# Editing a nanobody against CutA

The target is CutA, a divalent-cation tolerance protein from Actinomycetota.

Target sequence: MTDACVVLTTFENRDQARPVIDALISERLVACVQMMDIESSYTWQGVVEHEPEVLVLIKTTTVVYPMLEKRLAELHPYDVPEILQIPVASGSRAYLAWMAENTR

Starting nanobody: QVQLVESGGGLVQAGGSLRLSCAASGSTSGITSEGWYRQAPGKQRELVATILNTGLTNYADSVKGRFTISRDNAKNTVYLQMNSLKPEDTAVYYCRHGVSYGGPARAYWGQGTQVTVSS

Structure prediction before any mutation:
């Protein structure tokens, strides 16, 4: 296991995501963020819903993650936002070093 | 279940100001974000400004420093203060709200209000 993790979250669209992402970057809680358009399917109140969303992949460190989780929850517009940590088993040395240099 | 009514558009001289209003009615408790988009003839609809229920704002580069989005929670109304208007700001302005009750949000749109900036 490395000291790195990827954190998953989602937003309604890029316009909603951007101010949150910008805040997290400016606070040095994340090294970089990647976004992609997705369709989310889920059951809500007995009904299957299909909605467009933006999936956000956040590159950060395990040491920073508790602060990131707290701050993301404060800034995220959803009542129950997706915030999932995926540990990075291995990565290139140069990239892992870059991630550490760009987070707190 | 959310209805949006825009007002405040009109004709204004370059350098002037307008304030757009978007009043929301119906089931407003699930609003996650509110914003303004605009569409000029022959162009795609583009973001102008958005405000999240957490207070964070985002602006298109073309309007930063000139436009301000704000919200009056007591009136369920979002405003767009447009200062230093330019002819290129001429467009139909649409209010948009994202609304969620525990899942991904759905978008609701107003009918649009015309803003025309003459030089």

The nanobody's CDR1 and CDR2 loops face a target helix carrying Asp15, Gln16 and Pro19, along with the nearby Leu75, Pro77 and Tyr78. CDR3 reaches the target's Glu12 and strands bearing Tyr42, Glu49 and Glu53.

Nothing here is measured: all structures and effects on binding are a model's predictions. Each round edits the best design so far, called the reference. Edited residues always belong to the binder and their contact partners to the target. Numbering is sequential along each chain, with no antibody scheme.

## Round 1: Ser33 to Thr, Pro104 to Phe

Ser33 in CDR1 grazes the target's Glu12 and Gln16, while Pro104 in CDR3 rests against Tyr42 and Glu53. The variant's predicted binding far surpasses that of the starting design, and it becomes the reference.

Thr33 hydrogen-bonds to Gln16, Phe104 packs against Tyr42, and the binder's Thr32, Asn58 and Ser100 gain hydrogen bonds. A better-placed hydroxyl and an aromatic partner for tyrosine may both help, but their shares cannot be separated.

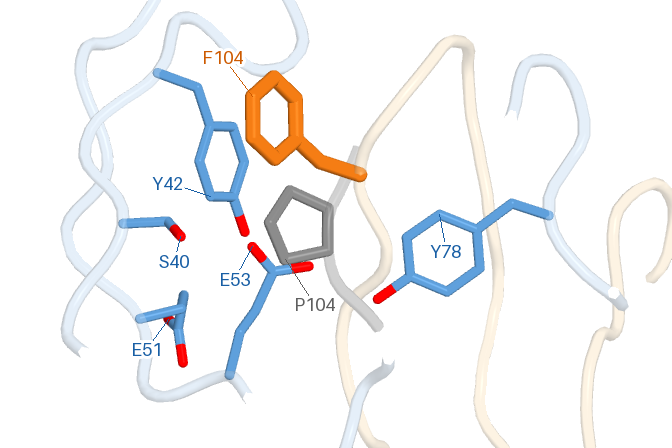
Pro104 to Phe near Tyr42 and Glu53, with the old side chain gray, the new one orange and target residues blue. These views use one predicted model apiece and draw its polar contacts as dashes; a bond that most other predictions lack is treated as absent in the text.

## Round 2: Thr57 to Tyr, Ala105 to Met

Thr57 in CDR2 only brushes the target's Pro19, and Ala105 in CDR3 sits against Glu12 and Tyr78. According to the structural model, these edits decrease binding, so neither is kept.

Tyr57 stays peripheral. Met105 additionally reaches Pro77, but the binder's Thr32 and Thr33 lose their hydrogen bonds to Glu12 and Gln16. The longer side chain may disturb CDR1.

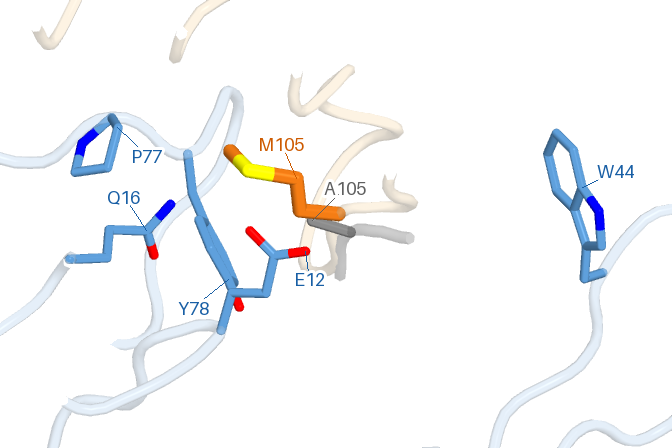
Ala105 to Met among the target's Glu12, Pro77 and Tyr78.

## Round 3: Leu52 to Ile, Gly103 to Ile

Leu52 in CDR2 lies against the target's Gln16, Pro19 and Pro77, while Gly103 in CDR3 skims Tyr78 and Val80. With these edits, the binder is predicted to hold the target much less firmly. The reference stands.

Ile103 packs against Val80, but Ile52 retains only Gln16. Branching closer to the backbone, isoleucine may fit the prolines poorly, and it could also restrict CDR3 where glycine bends freely.

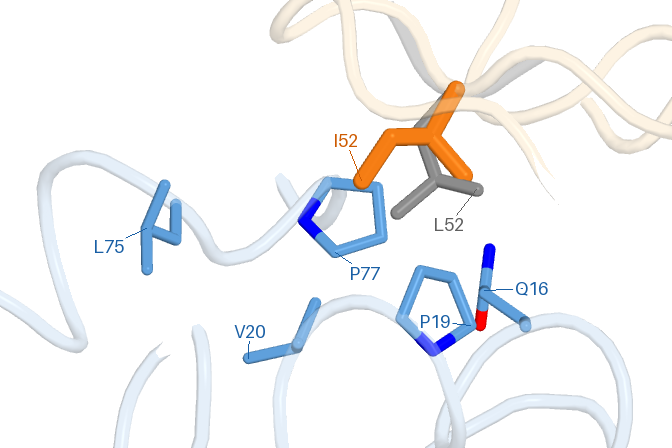
Leu52 to Ile beside the target's Gln16, Pro19 and Pro77.

## Round 4: Thr57 to Gln, Arg96 to Phe

Thr57 has little contact with the target, whereas Arg96 in CDR3 forms a salt bridge with Glu12. The computed outcome is a less stable complex, and both edits are dropped.

Gln57 still only grazes Pro19, and Phe96 finds no lasting partner. Losing the positive charge opposite Glu12 is the likelier cost.

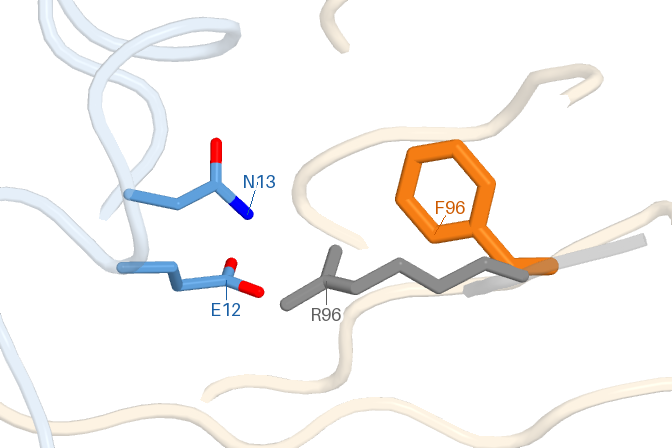
Arg96 to Phe near the target's Glu12 and Asn13.

## Round 5: Phe104 to Glu, Arg106 to Leu

Phe104 packs against the target's Tyr42, and Arg106 in CDR3 lies on Trp44 while pairing with Glu49. The edits yield a binder expected to grip far less firmly than the reference, which stays.

The binder shifts position, Glu104 sits near the like-charged Glu51, and Leu106 makes no stable contact. Adding a negative charge and removing a positive one probably suits these acidic strands badly, despite new backbone hydrogen bonds to Tyr42 and Trp44.

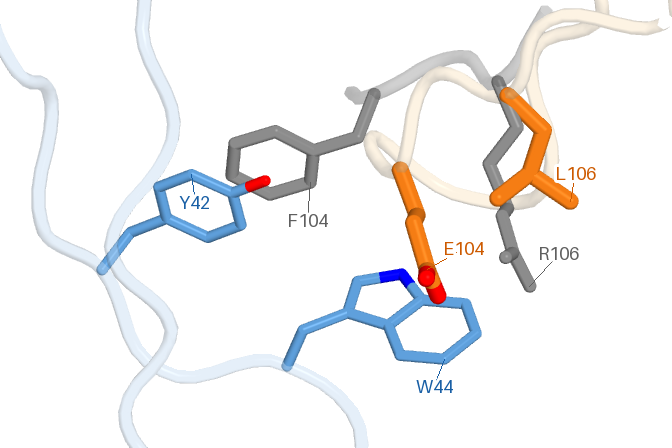
Phe104 to Glu and Arg106 to Leu near the target's Tyr42 and Trp44, with the old binder overlaid on the variant's pose.

## Round 6: Gly103 to Pro, Phe104 to Pro

Gly103 lightly touches the target's Tyr78 and Val80, and Phe104 meets Tyr42. Should these edits be made, recognition is predicted to deteriorate sharply, so they are set aside.

The model cannot place this variant reliably, leaving no contacts to interpret. Consecutive prolines may lock CDR3 in an unsuitable shape, besides removing the aromatic ring.

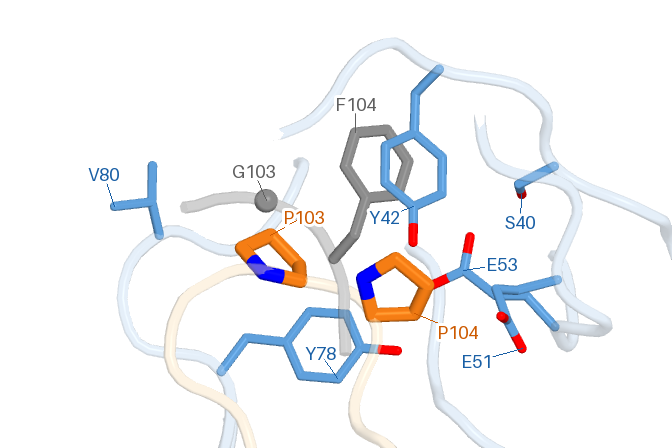
Gly103 to Pro and Phe104 to Pro near the target's Tyr42, Tyr78 and Val80.

## Round 7: Asn58 to Arg, Phe104 to Gln

Asn58 in CDR2 hydrogen-bonds to the backbone of the target's Asp15 and touches Pro19, while Phe104 rests on Tyr42. Modelled binding by the variant trails far behind that of the reference, which is retained.

No dependable binding position emerges. Arginine might be too long for asparagine's backbone bond and would bring positive charge near the target's Arg18, while glutamine gives up the aromatic pairing.

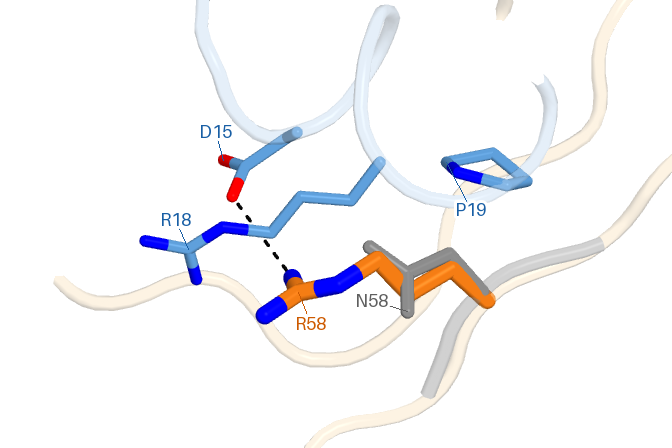
Asn58 to Arg beside the target's Asp15, Arg18 and Pro19.

## Round 8: Tyr101 to Val, Phe104 to Pro

These CDR3 aromatics lie against the target's Trp44 and Tyr42, respectively. According to the model, replacing them greatly decreases binding, and both rings stay.

Val101 still touches Trp44, and Pro104 contacts Tyr42, Glu51 and Glu53. However, the binder's Asn58, Ser100 and Gly102 lose hydrogen bonds to the target's backbone. The smaller residues may seat the loop less well, even though they keep their partners.

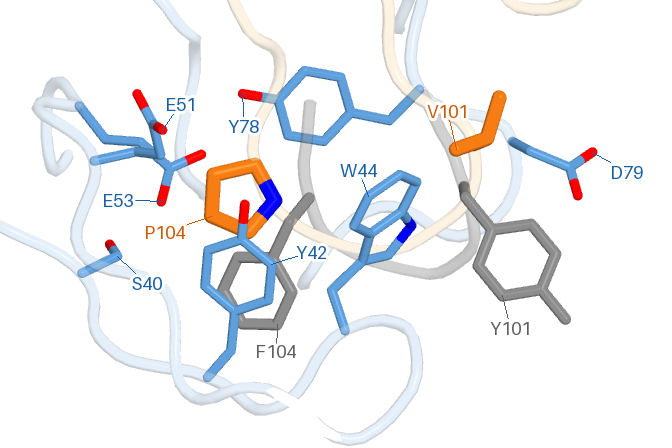
Tyr101 to Val and Phe104 to Pro near the target's Trp44 and Tyr42.

## Round 9: Thr54 to Asn, Phe104 to Pro

Thr54 in CDR2 packs against the target's Leu75 and hydrogen-bonds to its backbone, while Phe104 contacts Tyr42. With these edits, the binder is expected to hold on far less firmly, so the reference is unchanged.

Its placement is too uncertain to explain the result. Earlier variants lacking Phe104 also fare badly, so the blame need not fall on Asn54.

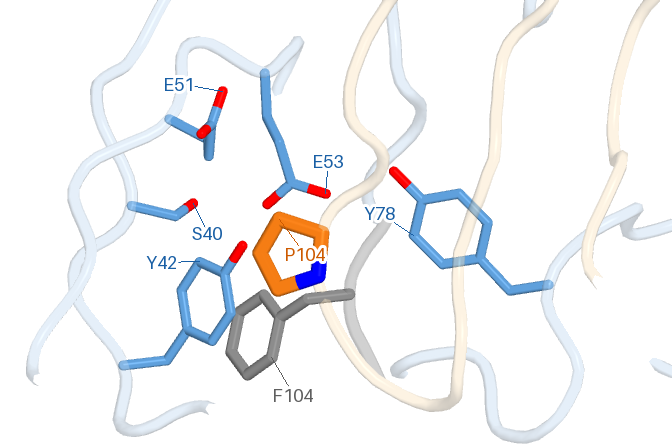
Phe104 to Pro near the target's Tyr42, Glu51 and Glu53.

## Round 10: Thr33 to Lys, Asn53 to Tyr

Thr33 hydrogen-bonds to the target's Gln16, and Asn53 in CDR2 touches Pro77 and bonds to its backbone. The predicted outcome is a strongly destabilized complex, and neither edit is carried forward.

The model settles on no trustworthy arrangement. Both edits put large side chains where compact ones make close hydrogen bonds, so crowding is plausible.

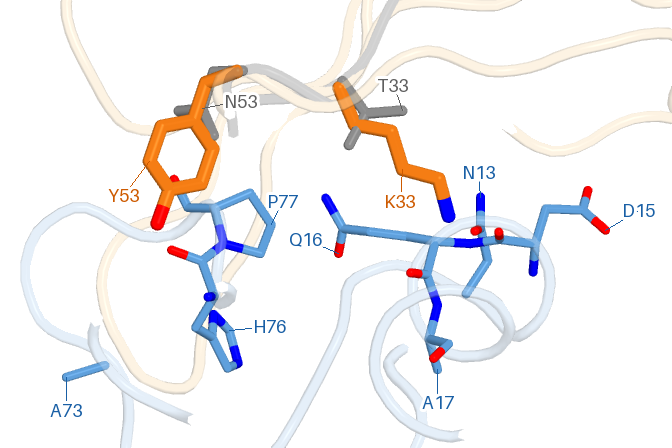
Thr33 to Lys and Asn53 to Tyr near the target's Gln16 and Pro77, with the variant overlaid on the reference's pose.

## Round 11: Thr33 to Lys, Gly103 to Val

Thr33 bonds to the target's Gln16, while Gly103 passes close to Tyr78 and Val80. These edits yield a binder with a far weaker computed grip, and the reference remains.

Again the binder's position is unresolved. Lysine may be too long at 33, and isoleucine, proline and valine at 103 all accompany large losses, although none is tested alone.

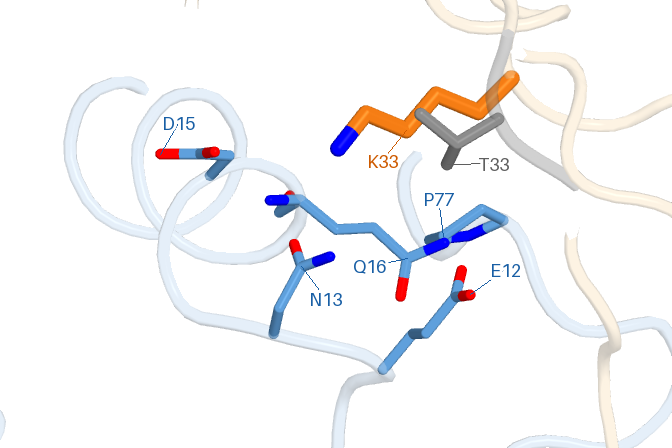
Thr33 to Lys near the target's Glu12, Asp15 and Gln16.

## Round 12: Ala105 to Val

The methyl group of Ala105 touches the target's Glu12 and Tyr78. Should this edit be made, recognition is expected to deteriorate, so alanine stays.

Val105 keeps both partners, yet in CDR2, Thr54 and Asn58 lose their hydrogen bonds to the target's backbone and Leu56 leaves Leu75. This lone edit suggests that extra bulk at 105 nudges the binder enough to loosen distant contacts.

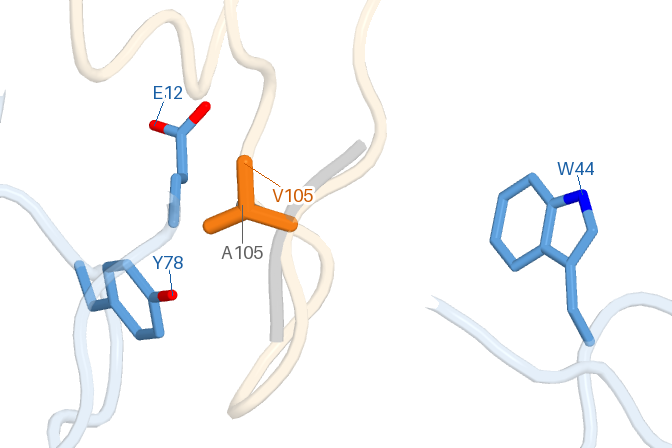
Ala105 to Val near the target's Glu12, Trp44 and Tyr78.

## Round 13: Gly98 to Val, Ala105 to Gly

Gly98 in CDR3 hardly reaches the target's Glu12, while Ala105 contacts both Glu12 and Tyr78. Predicted binding by the variant surpasses that of the reference, and both edits are carried forward.

Val98 packs against Glu12, and the backbone of Gly105 hydrogen-bonds to Tyr78. The binder's Tyr37 gains a bond to Asn13, though its Thr32 loses hold of Glu12 and Tyr78. Valine may fill a gap while glycine relieves a tight spot, but neither can be credited alone.

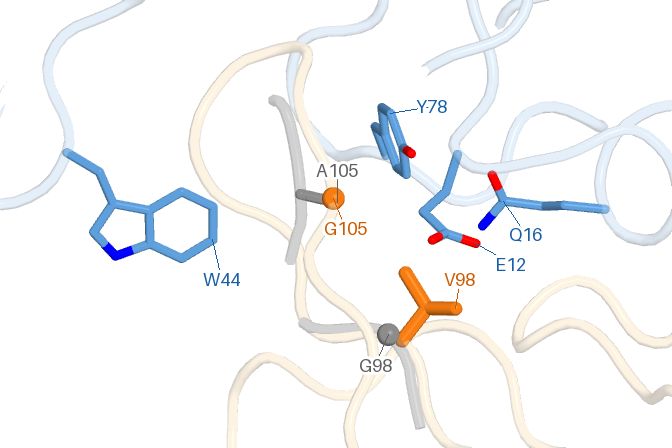
Gly98 to Val and Ala105 to Gly near the target's Glu12 and Tyr78.

## Round 14: Arg96 to Ala, Gly105 to Ile

Arg96 pairs with the target's Glu12, and Gly105 bonds through its backbone to Tyr78. According to the model, these edits decrease binding steeply, and they are discarded.

No credible complex is predicted. The result echoes earlier rounds, since alanine cannot form the salt bridge and isoleucine probably crowds position 105.

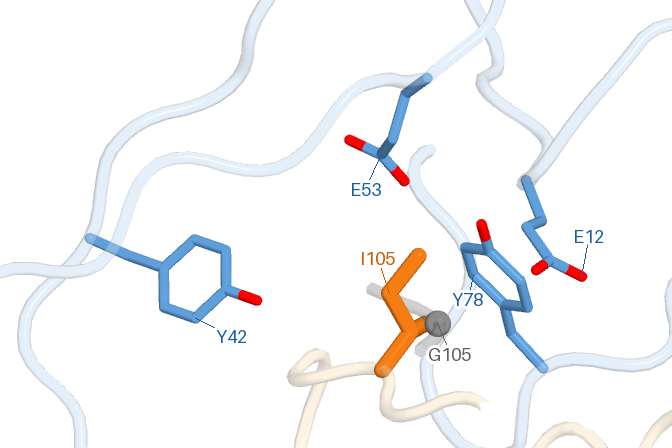
Gly105 to Ile near the target's Glu12, Glu53 and Tyr78.

## Round 15: Thr50 to Ile

Thr50 in CDR2 makes only glancing contact with the target's Asp15. With this edit, the binder is predicted to hold the target more firmly, and it becomes the reference.

Ile50 packs against Asp15, the binder's Asn58 regains its bond to that residue's backbone, and its Gly103 bonds to Thr10. The gain belongs to this one edit and probably comes from filling space. Even a charged residue offers carbon atoms to pack against.

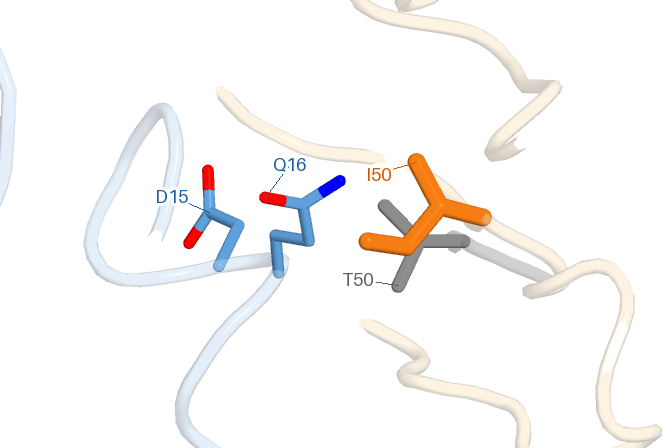
Thr50 to Ile beside the target's Asp15 and Gln16.

## Round 16: Ile50 to Thr, Phe104 to Pro

Ile50 rests on the target's Asp15, and Phe104 now lies against Ser40 and Tyr42. The computed outcome of restoring both starting residues is a much less stable complex, so the reference stands.

Thr50 falls back from Asp15, Pro104 touches Tyr42, Glu51 and Glu53, and the binder's Tyr37 and Asn58 lose hydrogen bonds. The drop exceeds the gain from Ile50 alone, suggesting that Phe104 matters too.

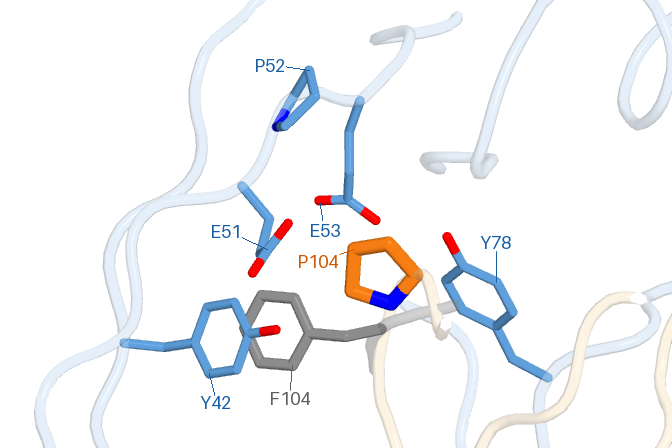
Phe104 to Pro near the target's Tyr42 and Glu53, with the old binder overlaid on the variant's pose.

## Round 17: Leu52 to Arg, Thr54 to Tyr

Leu52 packs against the target's Pro19 and Pro77, and Thr54 touches Leu75 and bonds to its backbone. The edits yield a binder expected to grip far less firmly, and neither is adopted.

The model finds no convincing placement. Arginine would put a charge against nonpolar rings, and tyrosine probably holds its hydroxyl too far out to replace threonine's.

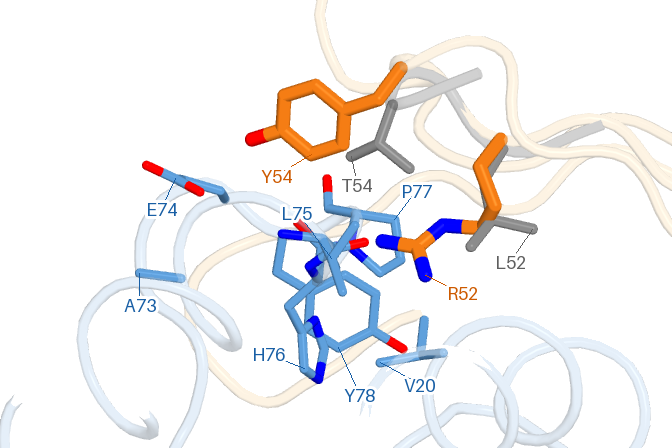
Leu52 to Arg and Thr54 to Tyr near the target's Leu75 and Pro77, with the variant overlaid on the reference's pose.

## Round 18: Thr54 to Phe

Thr54 offers the target's Leu75 both packing and a hydrogen bond to its backbone. Should this edit be made, recognition is predicted to deteriorate, so threonine stays.

Phe54 lies against Glu74 and Leu75 but cannot make that bond, and the binder's neighboring Asn53 loses contact with Pro77. Added nonpolar surface apparently does not repay these losses.

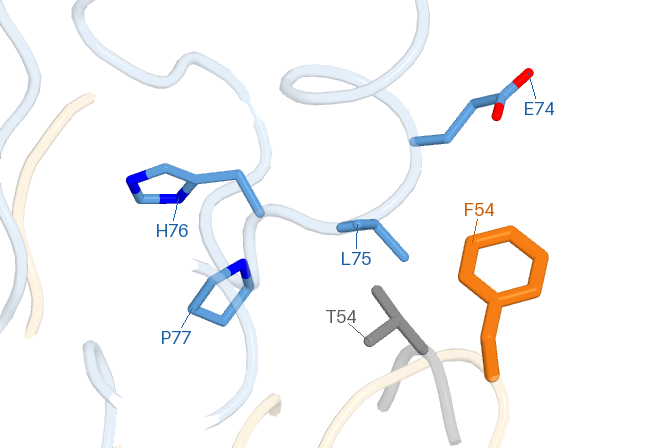
Thr54 to Phe beside the target's Glu74, Leu75 and Pro77.

## The final design

The best design comes from round 15 and carries Ser33 to Thr, Thr50 to Ile, Gly98 to Val, Pro104 to Phe and Ala105 to Gly. It is predicted to bind far better than the starting nanobody, with a confidently modelled interface.

Final sequence: QVQLVESGGGLVQAGGSLRLSCAASGSTSGITTEGWYRQAPGKQRELVAIILNTGLTNYADSVKGRFTISRDNAKNTVYLQMNSLKPEDTAVYYCRHVVSYGGFGRAYWGQGTQVTVSS

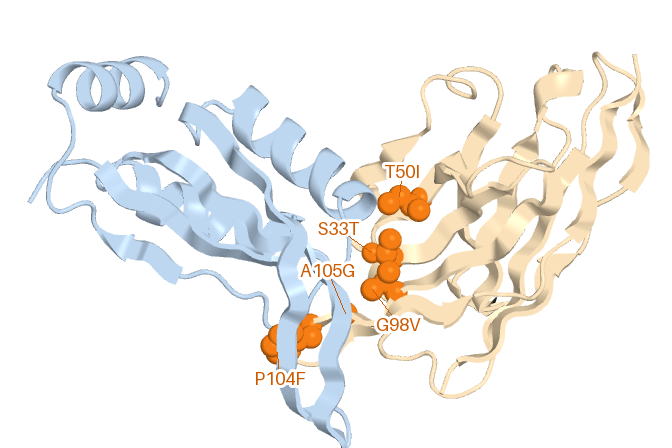
The final complex, with the target pale blue, the binder pale orange and side chains that differ from the start as orange spheres.

## What CutA wants from a binder

Along the target's helix and the Leu75 to Pro77 stretch, the predictions favor fitted nonpolar side chains: Ile50 against Asp15, and Leu52 against Pro19 and Pro77. Around them they favor compact hydrogen-bonding residues, with Thr33 meeting Gln16, and Asn53, Thr54 and Asn58 meeting the target's backbone.

In CDR3, they favor positive charges at 96 and 106 opposite Glu12 and Glu49, and aromatic rings at 101 and 104 against Trp44 and Tyr42. Valine at 98 packs on Glu12, while glycines at 103 and 105 appear to let the backbone approach closely.

The predictions disfavor bulk at 103 and 105, large replacements for the compact polar residues, loss of Phe104, and negative charge near the acidic strands. Most of this rests on paired edits; the most direct evidence supports isoleucine over threonine at 50, threonine over phenylalanine at 54, and a residue smaller than valine at 105.